The target is a DUF1330 domain-containing protein from Actinomycetes.

Target sequence: MHYVIFTRTDQTPDAELGHYLANVGATLDPFYGRLLTFGEPERLEGETRYTRTALLEFPTEDDARAWYRSPAYQELVHWRTQALGHSVDINLLTGAAA

Starting binder sequence: QSEEEVLAITKKALDRVLEENPQFEISENKATFIIIHIMEGVRYLRQNGAAGAFTEDELYVAIKDILEEPAAQ

In silico complex, binder last:
């Protein structure tokens, strides 16, 4: 499995992301993506405070990349960027070998 | 009213919306993010002074309103 990790440090209330939240889930479906977790992470160690972390799971790296670049998701990226600016990191990771 | 209680009521409200409105054929992914959207709205209202318990009927209306909004152009 392959994973996309979304992290952010800004204080924007998620209520101001309503359009993005209402529509982002459907963009995952053609690429077999699913949300594993979303929330304010509890900091166990370190100095950086992350306000939200989301973890997405995809069957392949190509599915994750195709999702990120899809027209449907990219329209929502515009909305998300208006609300959050550049306080967001989105990274693609390969799952550990079994 | 704890967040765990509100989450449970939100899930019930979503189930009821979908049962009563079969025209809303939504995926598990969309359902998950609608619940997230509702819960973030609840947190926002409480941070801004809302008092009292959120009821299943109020959450039903909120979810239905979200599902009736057109997608972005």
């Amino acid at each position: 499995m392959h994973y996309v990790i979304f992290t952010r440090t800004d204080q924007t209330p998620d209520a101001e992301l309503g359009h993005y939240l209402a529509n982002v889930g459907a963009t995952l479906d053609p690429f077999y993506g699913r949300l594993l977790t979303f929330g304010e992470p509890e900091r166990l160690e370190g100095e950086t405070r992350y306000t939200r972390t989301a973890l997405l799971e995809f069957p392949t790296e190509d599915d994750a990349r195709a999702w990120y670049r899809s027209p449907a998701y990219q329209e929502l990226v515009h909305w998300r960027t208006q609300a959050l600016g550049h306080s967001v990191d989105i990274n693609l990771l390969t799952g550990a070998a079994a | 009213q704890s967040e765990e209680e509100v989450l449970a009521i939100t899930k019930k409200a979503l189930d009821r919306v979908l049962e009563e409105n079969p025209q809303f054929e939504i995926s598990e992914n969309k359902a998950t993010f609608i619940i997230i959207h509702i819960m973030e709205g609840v947190r926002y209202l409480r941070q801004n002074g809302a008092a009292g318990a959120f009821t299943e009927d109020e959450l039903y209306v909120a979810i239905k309103d979200i599902l009736e909004e057109p997608a972005a152009q």

Nothing here was measured: every structure and every effect on binding is a computed prediction.

## Round 1: P70V

Can I order P70V without worrying about losing binding?

Yes, binding is predicted to hold steady. P70, in the binder's third helix, has no consistent contact with the target, while V70 rests against the target's A22. This small hydrophobic contact brings no clear benefit, so the starting design remains the incumbent, the best design so far.

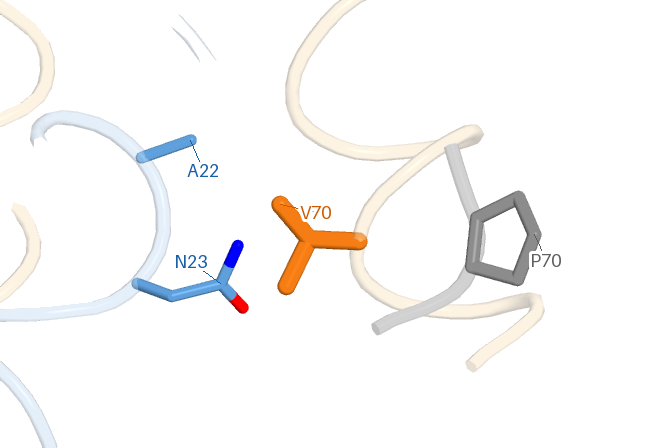
P70V near target A22 and N23, with the old binder laid onto the new pose; in all close-ups the old side chain is gray, the new one orange and the target's residues blue. Dashes in these pictures mark polar contacts in a single prediction; the text counts only contacts that most of the models share.

## Round 2: E40K

Does binding to the target get worse or better with E40K?

Much worse, the prediction says. E40, in the binder's second helix, forms a salt bridge with the target's R52 and lies against its D14, despite their shared negative charge. With lysine, the binder has no reliable placement on the target. Reversing the charge might suit D14, but the attraction to R52 apparently matters more. E40 stays.

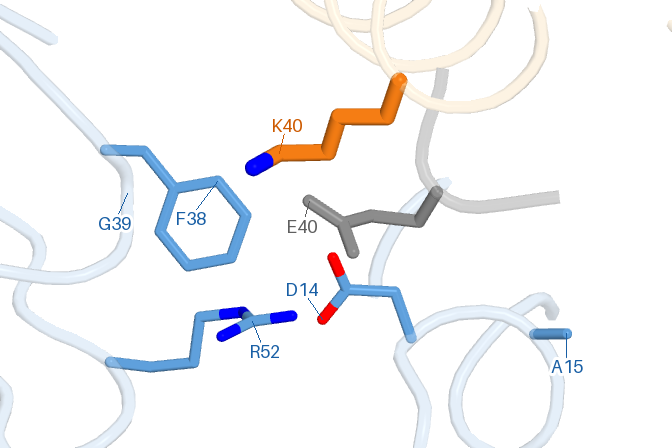
E40K with target D14, A15, F38 and R52.

## Round 3: F33T

If F33T went into the binder, would the complex be more or less stable?

Less stable, as modelled. F33, in the second helix, covers a nonpolar patch formed by the target's L21, V24, G25 and L35. Threonine still touches V24 and G25 and hydrogen-bonds to the backbone of L21 and G25, while the binder's K30 gains contact with target A26. The packing against both leucines is lost, however, and the new contacts seem not to repay it. F33 is retained.

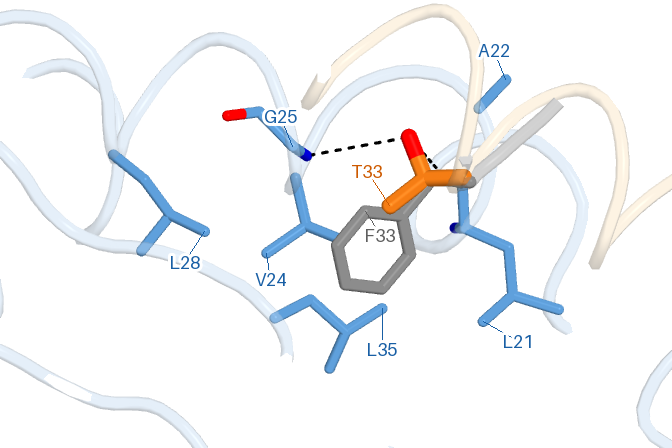
F33T with target L21, V24, G25 and L35.

## Round 4: S27D and A72V

Can I order S27D with A72V and expect to keep binding?

No, predicted binding drops sharply. The binder's loop residue S27 hydrogen-bonds to the target's D29, and A72, in the third helix, sits against target H19. The variant has no dependable bound structure. Aspartate at 27 could repel D29, and valine could crowd H19, but the two effects cannot be separated. Neither change is kept.

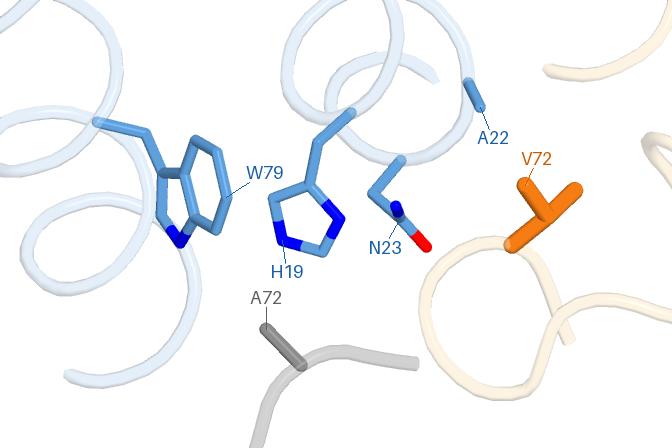
A72V near target H19, A22 and N23, with the variant laid onto the earlier design's pose.

## Round 5: K30L

Would you expect worse or better binding from K30L?

Far worse, by the prediction. K30, in the binder's second helix, only grazes the target's A22, N23, G25 and A26, yet leucine leaves the binding arrangement uncertain. Such light contacts do not explain so large a loss. Perhaps the site needs a long, flexible side chain with a polar tip. The incumbent stands.

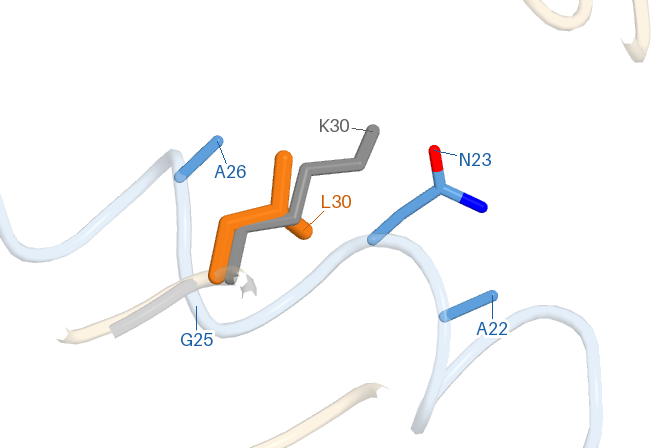
K30L with target A22, N23, G25 and A26.

## Round 6: N29D

With N29D in the binder, is the complex more or less stable?

Much less stable, as computed. The binder's N29, in the second helix, nestles against target G25 and L28 and hydrogen-bonds to target D29 and the backbone of G33. With aspartate, no convincing complex emerges. The shape hardly changes, so chemistry is the likely cause: aspartate cannot donate hydrogen bonds as the amide does, and it brings a negative charge up to the target's D29. The change is dropped.

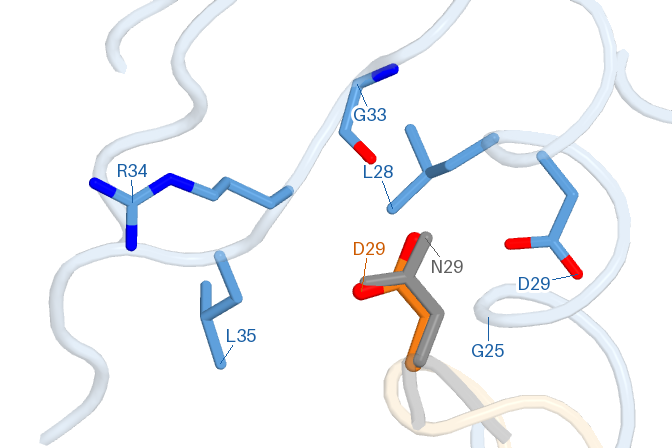
N29D near target G25, L28, D29 and G33, with the variant laid onto the earlier design's pose.

## Round 7: K30W and H37I

Can I order K30W with H37I without risking binding?

No, binding is expected to fall steeply. The binder's K30 skims the target around A22 and A26, while H37, further along the second helix, lies on target G18 and L21. The variant finds no settled position. Tryptophan may be too bulky, or branched isoleucine may fit poorly where a flat ring lay; the pair does not tell us which. Both are discarded.

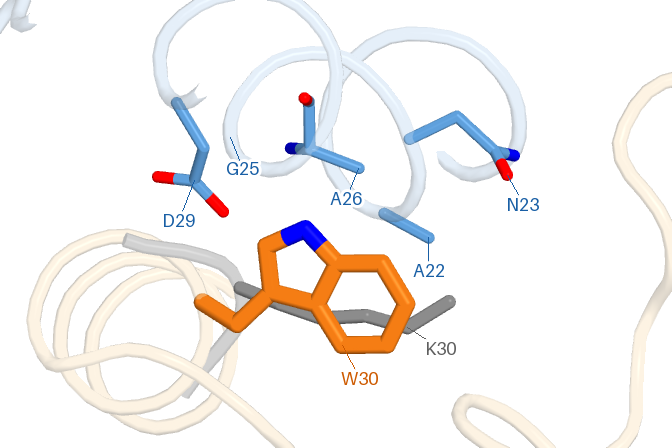
K30W with target A22, N23, G25 and A26.

## Round 8: H37Y

Can you tell me whether binding gets worse or better with H37Y?

Better, according to the prediction. Tyrosine keeps histidine's contacts with the target's G18 and L21 and extends to A15. Glycine and alanine leave a shallow, open surface on the target helix, and a longer flat side chain plausibly covers more of it. The H37Y design becomes the incumbent.

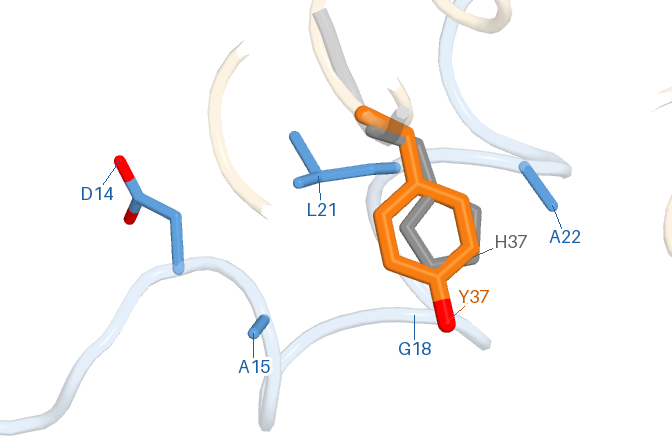
H37Y with target A15, G18 and L21.

## Round 9: M39E and P70V

If M39E and P70V went in together, would the complex be more or less stable?

More stable, as modelled. Binder position 39, in the second helix, makes no lasting target contact as either methionine or glutamate. V70 reaches the target's A22, which proline did not, and the binder's Y37 now touches A22 too. P70V alone was neutral in round 1, but that design lacked Y37, so neither change can take sole credit. Both join the incumbent.

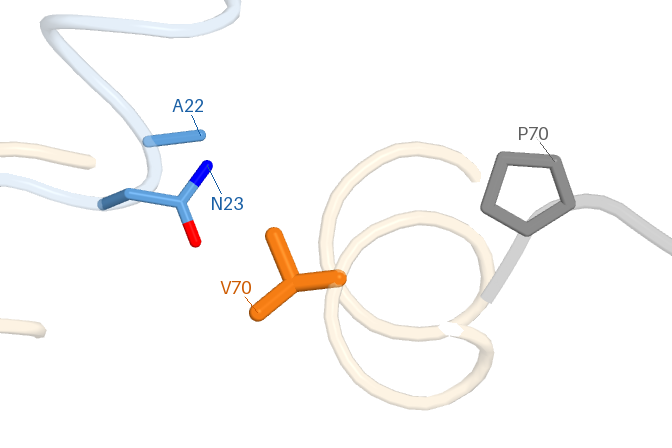
P70V near target A22 and N23, with the old binder laid onto the new pose.

## Round 10: F33L

Can I order F33L and count on binding being preserved?

No, a large loss of binding is predicted. Replacing the ring that spans target L21, V24, G25 and L35 leaves the binder without a trustworthy fit. Leucine is hydrophobic, so that property alone seems insufficient; the broad, flat shape probably matters. The contacts do not establish why threonine was less damaging in the starting design. F33 stays.

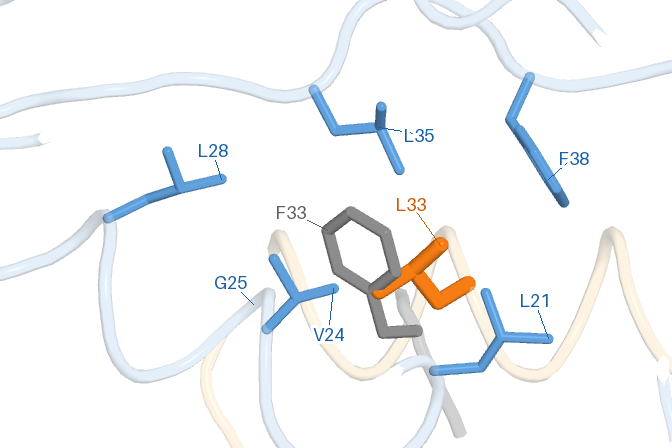
F33L with target L21, V24, G25 and L35.

## Round 11: I36D

Is binding worse or better with the I36D variant?

Much worse, in the model. I36, in the binder's second helix, packs against F38 on a target strand. With aspartate, the partners have no well-defined arrangement. A short, charged side chain is a poor partner for an aromatic ring and is costly to shield from water, which may account for the loss. The incumbent is unchanged.

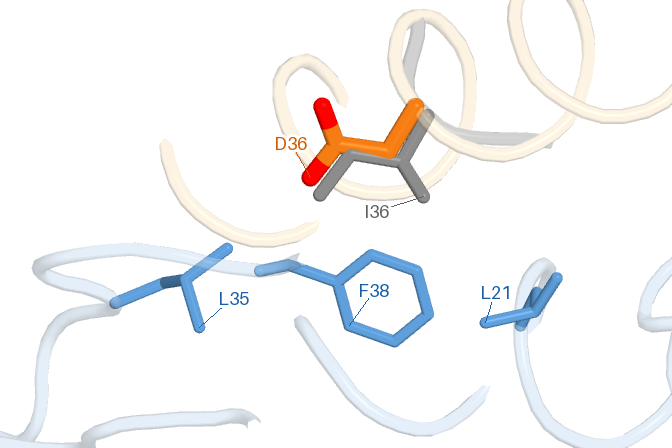
I36D near target L21, L35 and F38, with the variant laid onto the earlier design's pose.

## Round 12: Q73Y

Would Q73Y make the complex more or less stable?

Less stable, the calculation suggests. In the incumbent, the binder's terminal Q73 hydrogen-bonds to the target's N23, whereas tyrosine finds no regular partner. The binder's Y37 also trades contact with target A22 for A15. Losing the amide's hydrogen bond is a reasonable explanation, though that shift may contribute. Q73 is retained.

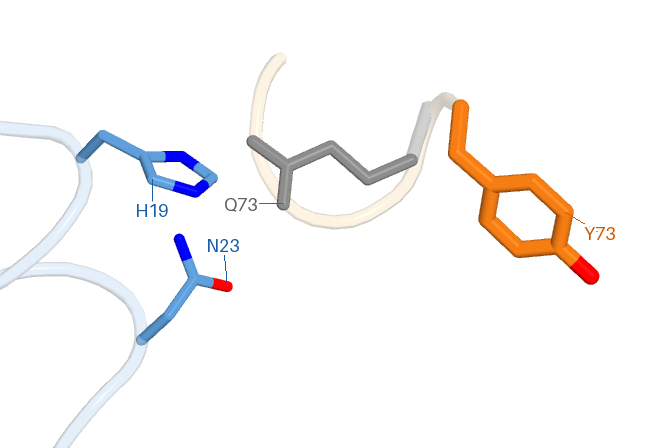
Q73Y with target H19 and N23.

## Round 13: I36M

Can I order I36M without worrying about binding?

No, computed binding falls a long way. Methionine still meets the target's F38, but its neighbours shift. The binder's F33 loses target L21, and its I34 and Y37 both lose target A22. New contacts, from Y37 to target D14 and from V70 to target N23, do not compensate. Isoleucine's compact, branched shape seems to seat the helix in a way that a longer chain cannot, so I36 stays.

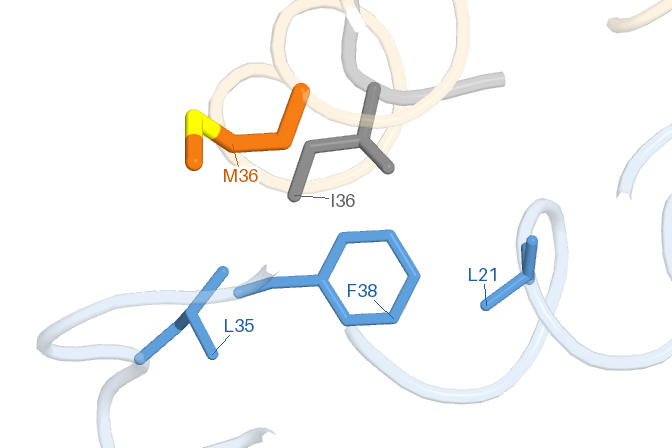
I36M with target L21, L35 and F38.

## Round 14: N29D and K30R

Does binding get worse or better when N29D is combined with K30R?

Far worse, as predicted here. The binder gives up the amide that hydrogen-bonds to target D29 and G33, along with a lysine that brushes target A22 and G25, and no credible bound structure results. N29D alone did similar damage in round 6, making it the likely cause; the pair says little about arginine itself. The variant is set aside.

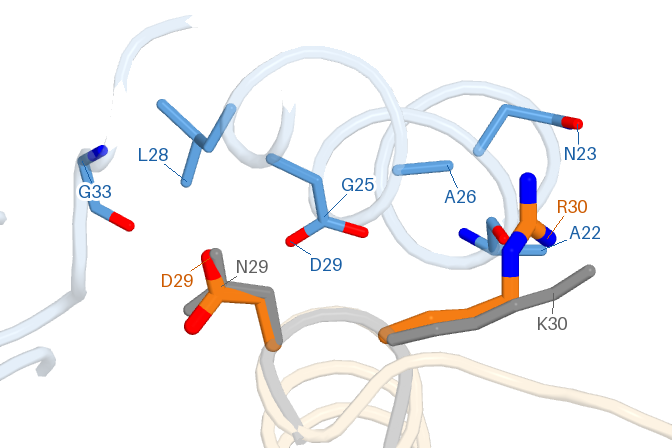
N29D and K30R near target A22, N23, G25, D29 and G33, with the variant laid onto the earlier design's pose.

## Round 15: I36K

If the binder carried I36K, would the complex be more or less stable?

Much less stable, as modelled. Lysine keeps the contact with target F38 and adds a hydrogen bond to its backbone, while the binder's Y37 picks up target D14 and A15. As with methionine, though, the binder's F33 leaves target L21, and I34 and Y37 leave target A22. The repeated pattern suggests that a long side chain here unsettles the surrounding packing. I36 remains.

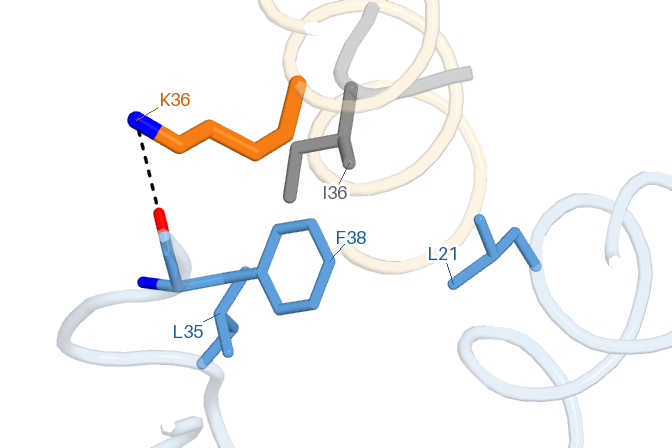
I36K with target L21, L35 and F38.

## Round 16: F33E

Can I order F33E without giving up binding?

No, binding is expected to drop severely. Glutamate removes the ring from target L21, V24, G25 and L35, and the binder can no longer be placed with confidence. These nonpolar residues offer nothing to balance a negative charge, which probably compounds the lost packing. The incumbent keeps F33.

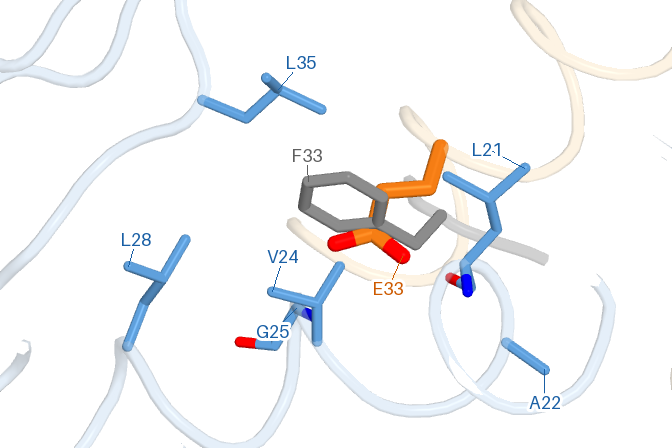
F33E with target L21, V24, G25 and L35.

## Round 17: K30R

Can you tell me, please, whether binding gets worse or better with K30R alone?

Better, by the prediction. Where lysine only brushed target A22 and G25, arginine hydrogen-bonds to the backbone of A22 and to N23. The binder's Y37 also settles against target A15 and hydrogen-bonds to its backbone, although I34, Y37 and V70 all lose their packing on A22. Arginine's long reach and hydrogen-bond donors probably suit this site, offering what leucine could not. The result also points to N29D as the problem in round 14. K30R is carried forward.

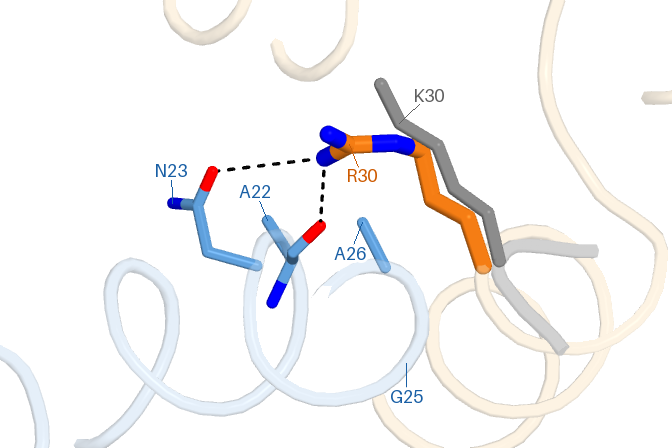
K30R with target A22, N23, G25 and A26.

## What the target asks of a binder

The best design overall combines K30R, H37Y, M39E and P70V. It is predicted to bind far better than the start, with a confidently modelled interface.

Final binder sequence: QSEEEVLAITKKALDRVLEENPQFEISENRATFIIIYIEEGVRYLRQNGAAGAFTEDELYVAIKDILEEVAAQ

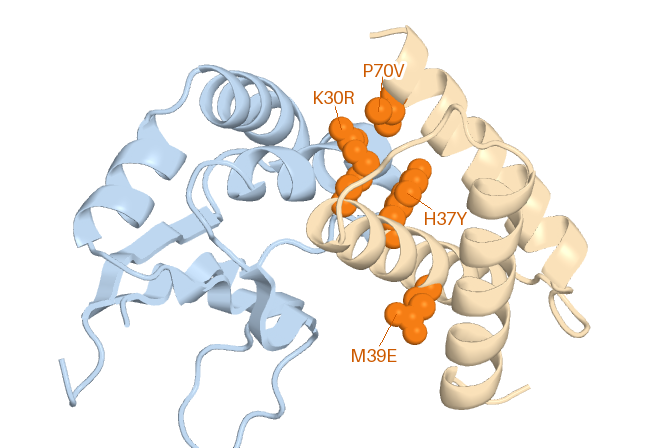
The final complex, with the target pale blue, the binder pale orange and the side chains that differ from the start as orange spheres.

The predictions favor an interface carried by the binder's second helix, with a closely fitted hydrophobic centre. That means phenylalanine at 33 over target L21, V24, G25 and L35, isoleucine at 36 against target F38, and tyrosine at 37 along target A15, G18 and L21. The binder's Y44 extends the packing to target P13 and A15, though it was never varied.

Around that centre they favor specific polar partners: neutral S27 and N29 facing the target's D29, arginine at 30 for target N23 and the A22 backbone, and glutamate at 40 for target R52. Glutamine is preferred to tyrosine at the binder's tail. E39 and V70 helped as a pair, but neither has a steady target contact in the final design.

The predictions argue against an acid facing the target's D29, a positive charge at binder position 40, leucine at 30, and any charge at 33 or 36. Even the conservative F33L and I36M are strongly disfavored, and extra hydrogen bonds at those positions do not make up for lost packing.